Substitutions in a minibinder against PatD

The target was the heterocyst frequency control protein PatD, from an unclassified member of the Cyanobacteriota.

Target sequence: MVLESQQQIYLTFQQSLQSFQAVYMTDRTSKLAIQPAFQTLRQIFQQQILTLDLDSLDPIEAAKVQSYHTEMNRQLRLMGMDTLFIQTAKQSTIANQRWEQVNDRLNTLIQYCNILLAG

Starting binder sequence: QPSAREEAFRFAERLFNILMAAASRLLNIKQKAASEGSSSSSRSSRSSELEKILKQLRELEEFLR

A model of the two together, with the target as the first chain:
Amino acid sequence: MVLESQQQIYLTFQQSLQSFQAVYMTDRTSKLAIQPAFQTLRQIFQQQILTLDLDSLDPIEAAKVQSYHTEMNRQLRLMGMDTLFIQTAKQSTIANQRWEQVNDRLNTLIQYCNILLAG
Amino acid sequence: QPSAREEAFRFAERLFNILMAAASRLLNIKQKAASEGSSSSSRSSRSSELEKILKQLRELEEFLR
């Protein structure tokens, strides 16, 4: 779907998502602050993916890629809220719904990266 | 041409990003201050500011969903 030269950027972002998932979703008692770790992940997306030049793609393919970027941005925005409330929650029951939502959004983002990498 | 709803949505997205950054900064300051034994009056003021921002973020989250 994307140029071969752009594939490494999506691979790097997907690996960042998988690393975040490994640290926070398999051990919800992690001592590392989840919200700052999420902000690093969002920074990678904004600096490396949203800045990609799509003009060299066929217009139909560019529109498809832009549609995925738009939805990925929405998922990351909502995930930012989830991780902030996880880190600020005083009760585990309040946090649990947000933990499930974060994991679902990570899986969705990883799948979008798979789709974008499929060539 | 963007509609009024589309412009409101983009404005809300910009505001959301600003508030998220502010909340992150306050949370980091609060955690660092707690570890250094800062005064309880200082911690209380930062906690109140953070709670106000979180309320605003919840309202924006519903609009932006």

Every structure described here, and every gain, loss or lack of change, was computed rather than measured.

The first design changed the binder's serine 39 to proline, and the predicted effect was neutral. Proline restricts the backbone, but this position lay in a loop, and neither residue made lasting contact with PatD. The starting design remained the reference, the best so far and the basis for the next substitution.

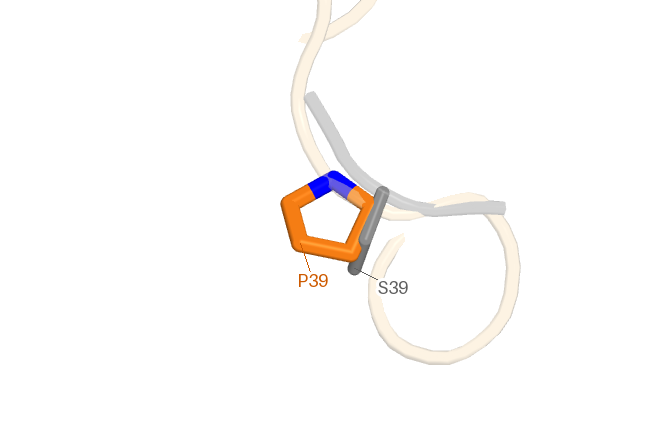
Serine 39 to proline, with the old side chain in gray and the new one in orange; target residues, blue in these close-ups, are too distant to appear here. Dashes in these pictures mark polar contacts in a single prediction; the discussion ignores those that don't recur across predictions.

Changing glutamate 61 to asparagine had a negative predicted effect. In the binder's second helix, Glu61 had rested against the target's Met81 and formed a salt bridge with its Arg98, despite lying near the like-charged Asp82. Asparagine is shorter and uncharged, so it probably gave up that bridge, although the variant could not be placed reliably on the target.

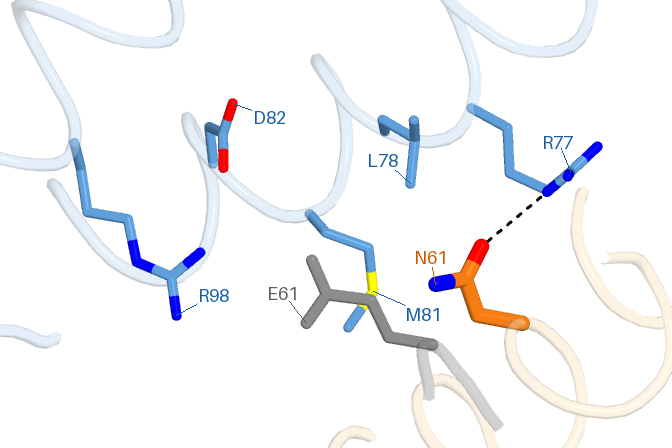
Glutamate 61 to asparagine, with target residues Arg77, Leu78, Met81, Asp82 and Arg98.

The next design combined leucine 54 to asparagine with leucine 57 to tryptophan, and the predicted effect was strongly negative. Both leucines sat in the second helix, Leu54 against the target's Leu84, Phe85 and Thr88, and Leu57 against its Met81. No dependable binding arrangement emerged. A short polar group or a bulky ring could each have disturbed this largely hydrophobic patch.

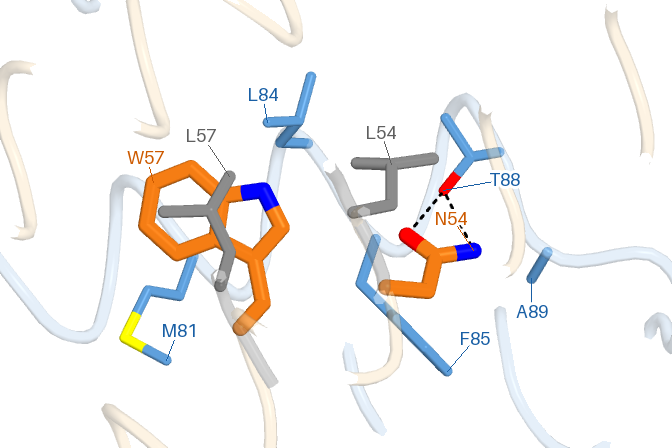
Leucine 54 to asparagine and leucine 57 to tryptophan, near the target's Met81, Leu84, Phe85 and Thr88.

For leucine 57 to phenylalanine together with arginine 65 to aspartate, the predicted effect was negative. The binder's terminal Arg65 had been near the target's Arg105, so an acid there might have relieved repulsion. Any such benefit was perhaps outweighed by a rigid ring fitting poorly against the target's Met81, but the modelled complex was too uncertain to tell.

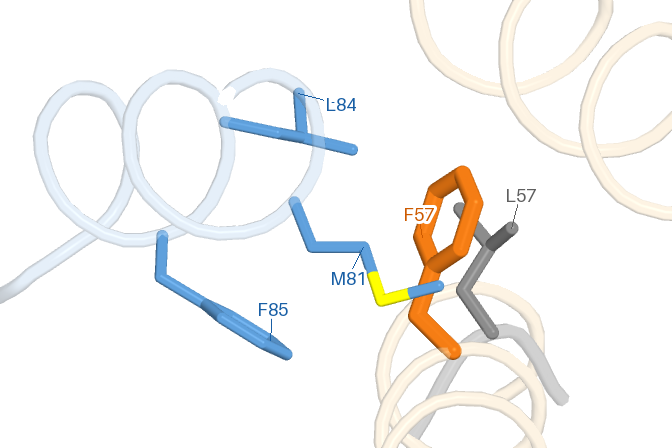
Leucine 57 to phenylalanine, beside the target's Met81, Leu84 and Phe85.

Serine 24 to leucine, leucine 50 to methionine and arginine 58 to leucine together had a positive predicted effect. In the first helix, Leu24 traded serine's hydrogen bond to the target's Gln35 for side-chain packing against it. Met50 made no persistent contact, where leucine had only grazed the target's Thr88. Arg58 had touched the target's Phe85 while sitting near its positively charged Arg98, whereas Leu58 lay against both Met81 and Phe85 without that repulsion. The binder's Met20 also reached Met81.

Better hydrophobic coverage and less charge conflict were plausible reasons, though no single substitution could be credited. This design became the reference.

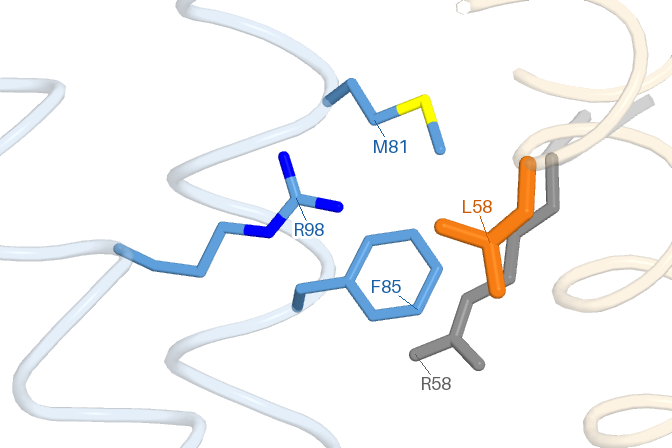
Arginine 58 to leucine, with the target's Met81, Phe85 and Arg98.

With glutamate 13 to tryptophan, the predicted effect was strongly negative. Glu13, in the first helix, had formed a salt bridge with the target's Arg77. Tryptophan cannot supply the negative charge, which may be why the binder no longer found a well-defined position.

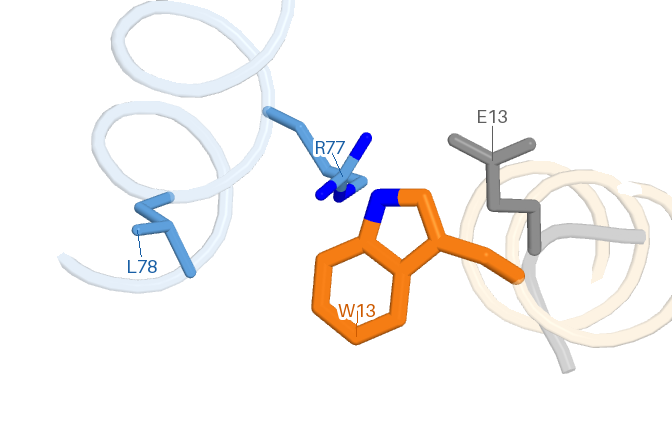
Glutamate 13 to tryptophan, overlaid on the earlier complex near the target's Arg77 and Leu78.

Pairing leucine 54 to phenylalanine with leucine 57 to valine gave a large negative predicted effect. Both positions stayed hydrophobic, yet the complex became uncertain. Shape may have mattered: phenylalanine added bulk by the target's Leu84 and Phe85, while valine offered less reach toward its Met81 and is less comfortable in a helix.

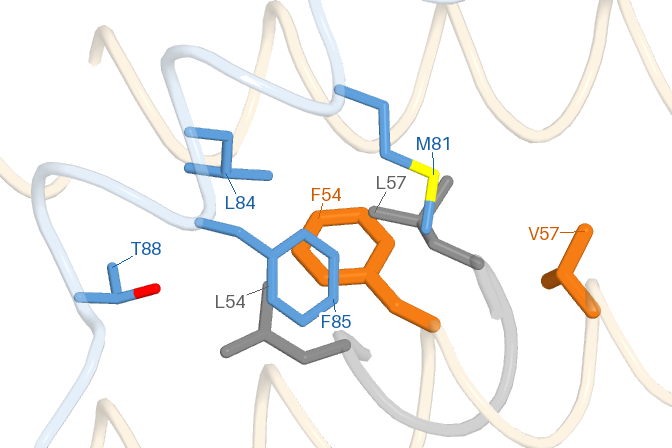
Leucine 54 to phenylalanine and leucine 57 to valine, overlaid on the earlier complex by the target's Met81, Leu84, Phe85 and Thr88.

Asparagine 17 to methionine came with leucine 58 to methionine, and the predicted effect was sharply negative. In the reference, the first helix's Asn17 only brushed the target's Arg42, while Leu58 covered its Met81 and Phe85. The variant had no trustworthy placement. Methionine may have suited the charged surroundings of position 17 poorly, or been too flexible a replacement at 58.

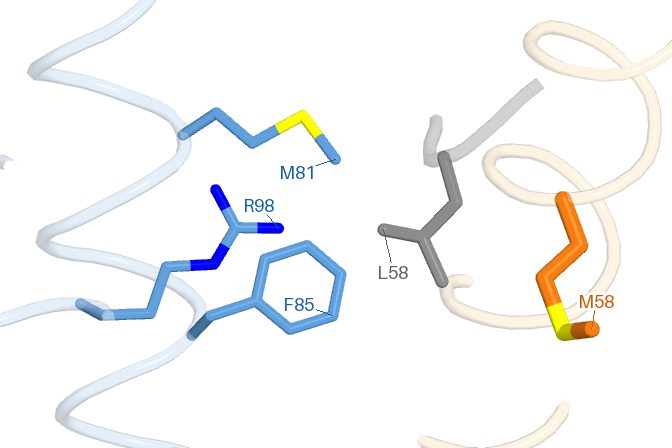
Leucine 58 to methionine, superimposed on the earlier complex with the target's Met81, Phe85 and Arg98.

The predicted effect of asparagine 17 to aspartate was positive. With almost the same shape but a negative charge, Asp17 turned a marginal contact into salt bridges with the target's Arg42 and Arg77. The binder's Glu13 also settled against Arg77, although its Glu51 lost a salt bridge to the target's Lys90. Since this substitution came alone, the gain could be assigned to it, most likely through charge complementarity. The design became the new reference.

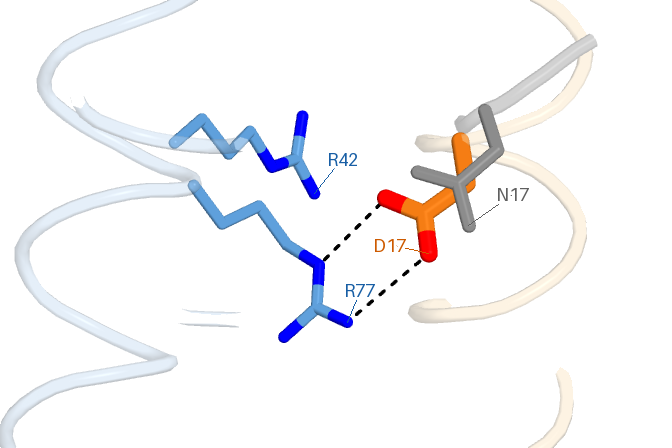
Asparagine 17 to aspartate, with the target's Arg42 and Arg77.

Another design carried phenylalanine 16 to methionine, leucine 58 to valine and glutamate 61 to phenylalanine, with a strongly negative predicted effect. All the original residues had touched the target's Met81, with Phe16 also lying against its Arg77, Leu58 against Phe85, and Glu61 pairing with Arg98. Reshaping that packing while removing a charge left no credible arrangement, and the contributions could not be separated.

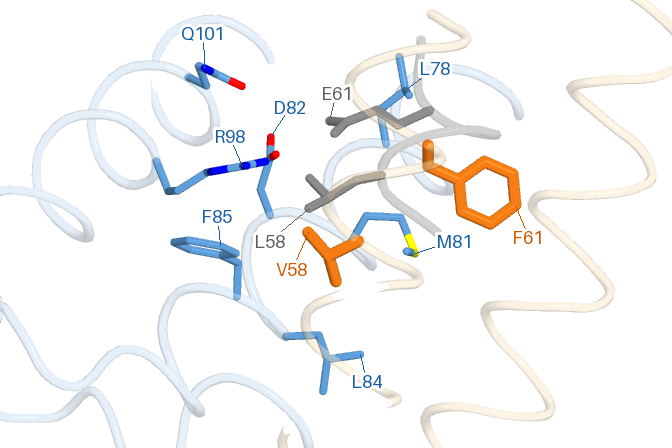
Glutamate 61 to phenylalanine and leucine 58 to valine, near the target's Met81, Asp82, Phe85 and Arg98.

When glutamate 13 was changed to arginine, the predicted effect was strongly negative. The substitution put a positive charge where an acid had nestled against the target's Arg77 and paired with it. The resulting complex was unreliable, consistent with the loss of that attraction and perhaps added repulsion.

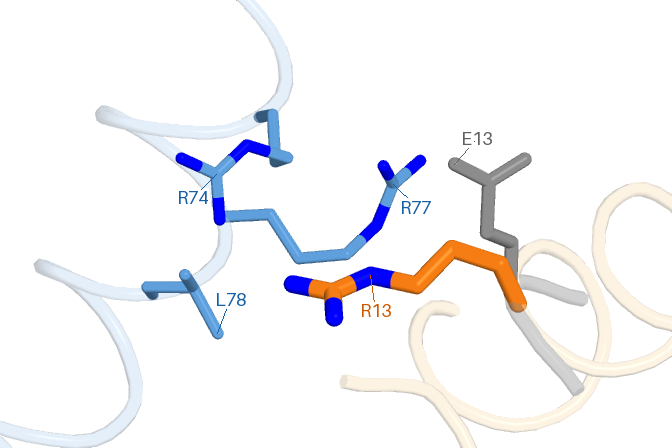
Glutamate 13 to arginine, overlaid on the earlier complex beside the target's Arg74, Arg77 and Leu78.

Glutamate 13 to alanine plus glutamate 61 to arginine produced a large negative predicted effect. This removed the acids that had paired with the target's Arg77 and Arg98. Arginine at 61 might have been attracted to the target's Asp82, but no convincing complex formed to support that idea.

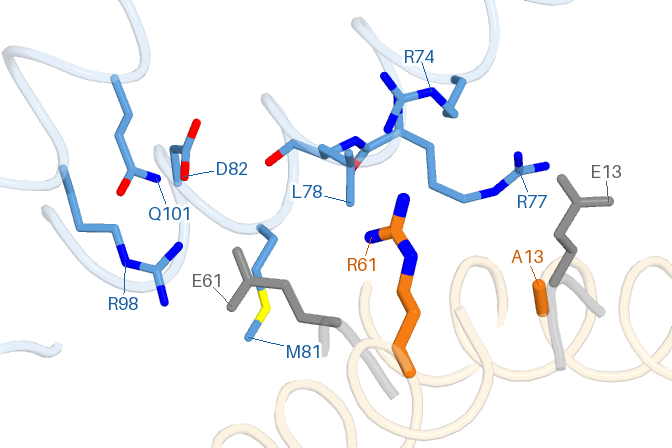
Glutamate 61 to arginine and glutamate 13 to alanine, superimposed on the earlier complex with the target's Arg77, Asp82 and Arg98.

For methionine 20 to isoleucine, leucine 54 to phenylalanine and leucine 64 to aspartate, the combined predicted effect was strongly negative. Met20 had stretched across the target's Gly80, Met81 and Leu84, and Leu54 had met its Leu84 and Phe85, while Leu64 only skimmed its Arg74. The binder's placement became doubtful, possibly because branched isoleucine or bulky phenylalanine spoiled the fit around Leu84.

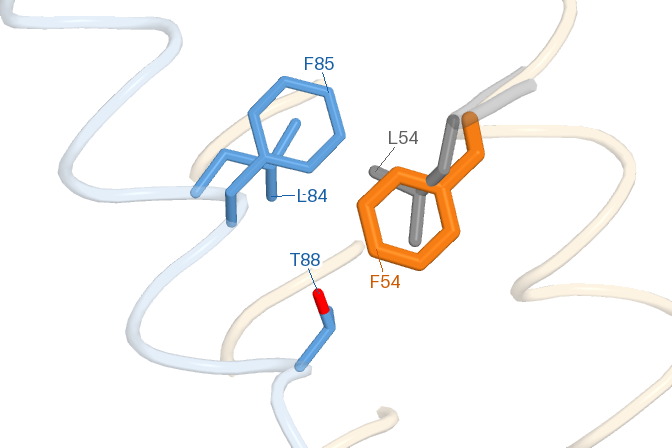
Leucine 54 to phenylalanine, with the target's Leu84, Phe85 and Thr88.

Leucine 54 to methionine, leucine 57 to glutamine and arginine 65 to leucine made a design whose predicted effect was heavily negative. Arg65 had hardly met the target's Arg74, so the changes on the hydrophobic patch seemed likelier causes, particularly polar glutamine facing the target's Met81. With no dependable structure, this remained an inference.

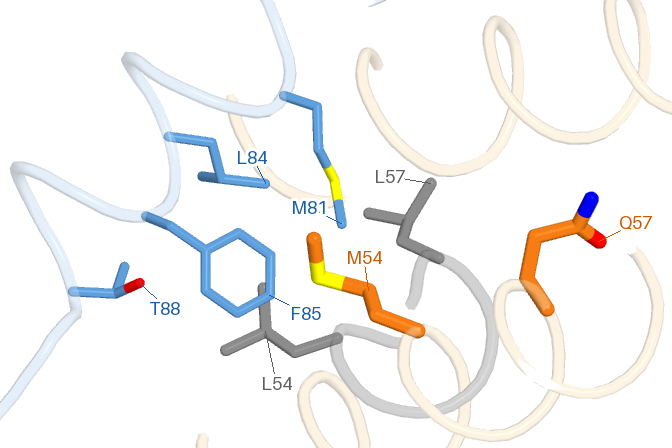
Leucine 54 to methionine and leucine 57 to glutamine, overlaid on the earlier complex near the target's Met81, Leu84 and Phe85.

A large negative predicted effect followed leucine 57 to tyrosine with leucine 64 to lysine. Tyrosine brought a ring and a hydroxyl to the contact with the target's Met81, and lysine put a positive charge near its Arg74. Either could have contributed to the poorly defined complex.

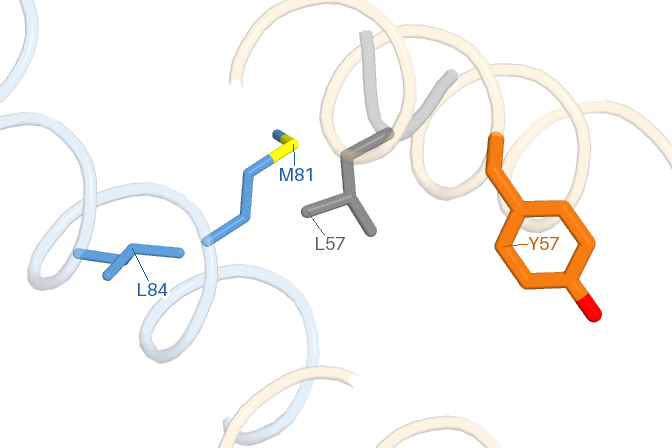
Leucine 57 to tyrosine, beside the target's Met81 and Leu84.

Glutamate 61 to asparagine was then tried on the current reference, and its predicted effect was strongly negative. This time the contacts could be read. Asn61 still touched the target's Met81 and avoided the charge conflict with Asp82, but the Arg98 salt bridge was gone. The binder's Glu13 lost its packing against the target's Arg77, Asp17 lost its bridge to that residue, and Leu57 left Met81, while Leu64 gained contact with Arg77. Glu61 thus appeared to help hold the wider interface in place.

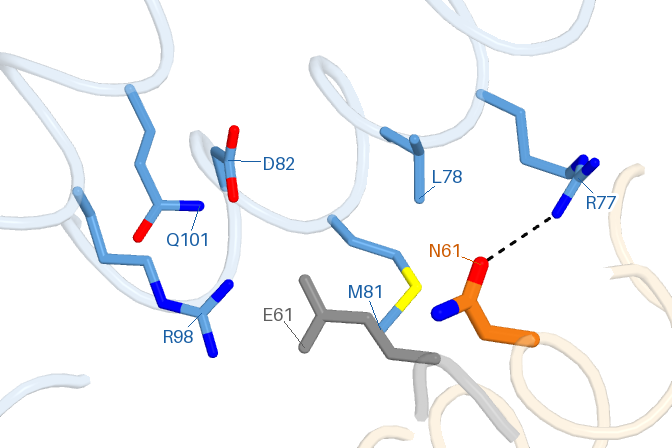
Glutamate 61 to asparagine, surrounded by the target's Arg77, Met81, Asp82, Arg98 and Gln101.

Combining glutamate 61 to tyrosine with leucine 64 to glutamine had a strongly negative predicted effect. Tyr61 lay against the target's Leu78 and Met81 and hydrogen bonded to its Asp82, Gln101 and Arg105, and Gln64 made a backbone hydrogen bond with its Arg74. However, the Arg98 salt bridge disappeared, as did the contact between the binder's Ala23 and the target's Leu84. The new interactions apparently did not compensate, so a richer set of contacts was no guarantee of improvement.

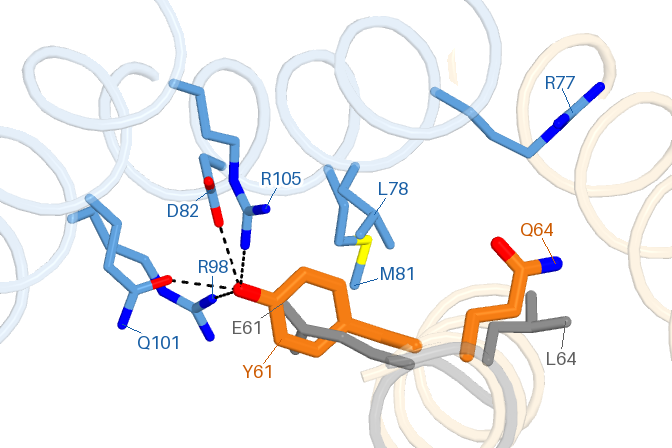
Glutamate 61 to tyrosine and leucine 64 to glutamine, with the target's Leu78, Met81, Asp82, Arg98, Gln101 and Arg105.

Leucine 54 to lysine together with phenylalanine 63 to isoleucine had a positive predicted effect. Lys54 gave up leucine's contact with the target's Leu84 but stayed against Phe85, and it hydrogen bonded to Thr88, including its backbone. The binder's Met50 now covered Leu84, and Leu57 extended to Phe85. Lysine's long hydrocarbon stem and polar tip seemed well suited to this edge of the hydrophobic patch. Position 63 had no stable target contact before or after, which pointed toward Lys54 without isolating it. This design became the reference.

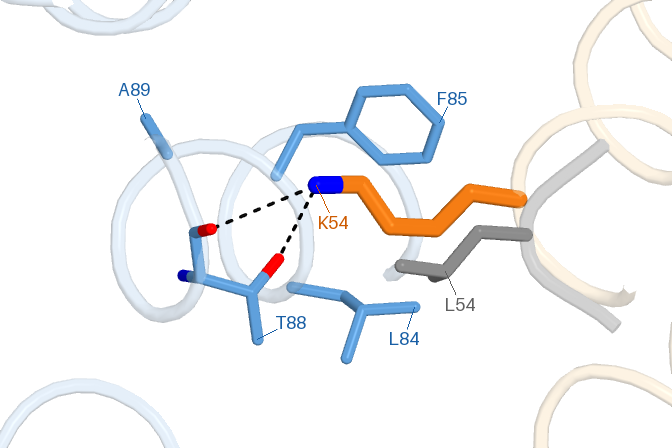
Leucine 54 to lysine, with the target's Leu84, Phe85, Thr88 and Ala89.

Arginine 5 to lysine, arginine 25 to alanine and arginine 46 to glutamate left the prediction essentially unchanged, a neutral effect. None of these helical positions engaged the target consistently in either design, and the reference was kept.

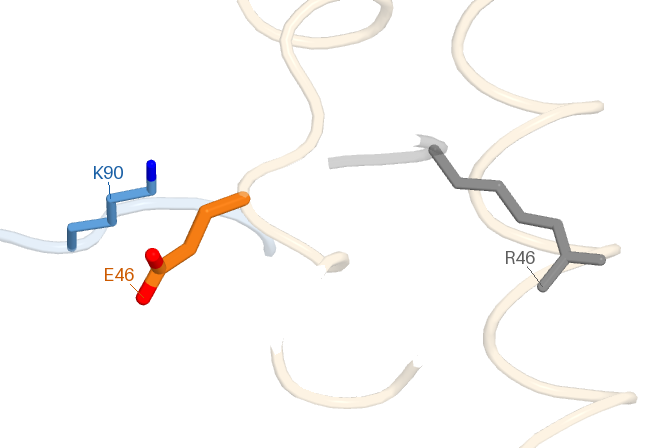
Arginine 46 to glutamate near the target's Lys90, with the old binder overlaid on the new complex.

The best design overall was therefore the one that introduced Lys54 and Ile63, while carrying forward Asp17, Leu24, Met50 and Leu58. Its predicted binding was much better than that of the starting design, and its interface was modelled with confidence.

Final binder sequence: QPSAREEAFRFAERLFDILMAAALRLLNIKQKAASEGSSSSSRSSRSSEMEKIKKQLLELEEILR

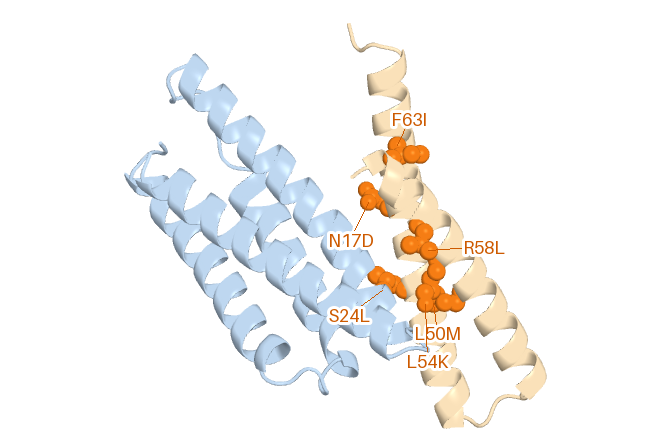
The whole final complex, with the target in pale blue, the binder in pale orange and the side chains that differ from the start as orange spheres.

The predictions favored a binder that covered PatD's Met81, Leu84 and Phe85 with well-fitted hydrophobic side chains: Phe16, Met20 and Ala23 from the first helix, and Met50, Leu57 and Leu58 from the second. At the margins, the binder's Leu24 and Leu27 met the target's Gln35 and Gln87, and Lys54 combined packing against Phe85 with hydrogen bonding to Thr88. The clearest preference was for acids facing the target's arginines, with Glu13 and Asp17 at Arg77 and Glu61 at Arg98. Asp17 had also reached Arg42, though that bridge was absent from the final model.

The predictions argued against removing or reversing the charges at binder positions 13 and 61, even in exchange for new hydrogen bonds. Every design that replaced Leu57 fared worse, as did those with phenylalanine or asparagine at 54, though always alongside other substitutions. Changes confined to positions away from the interface made little predicted difference.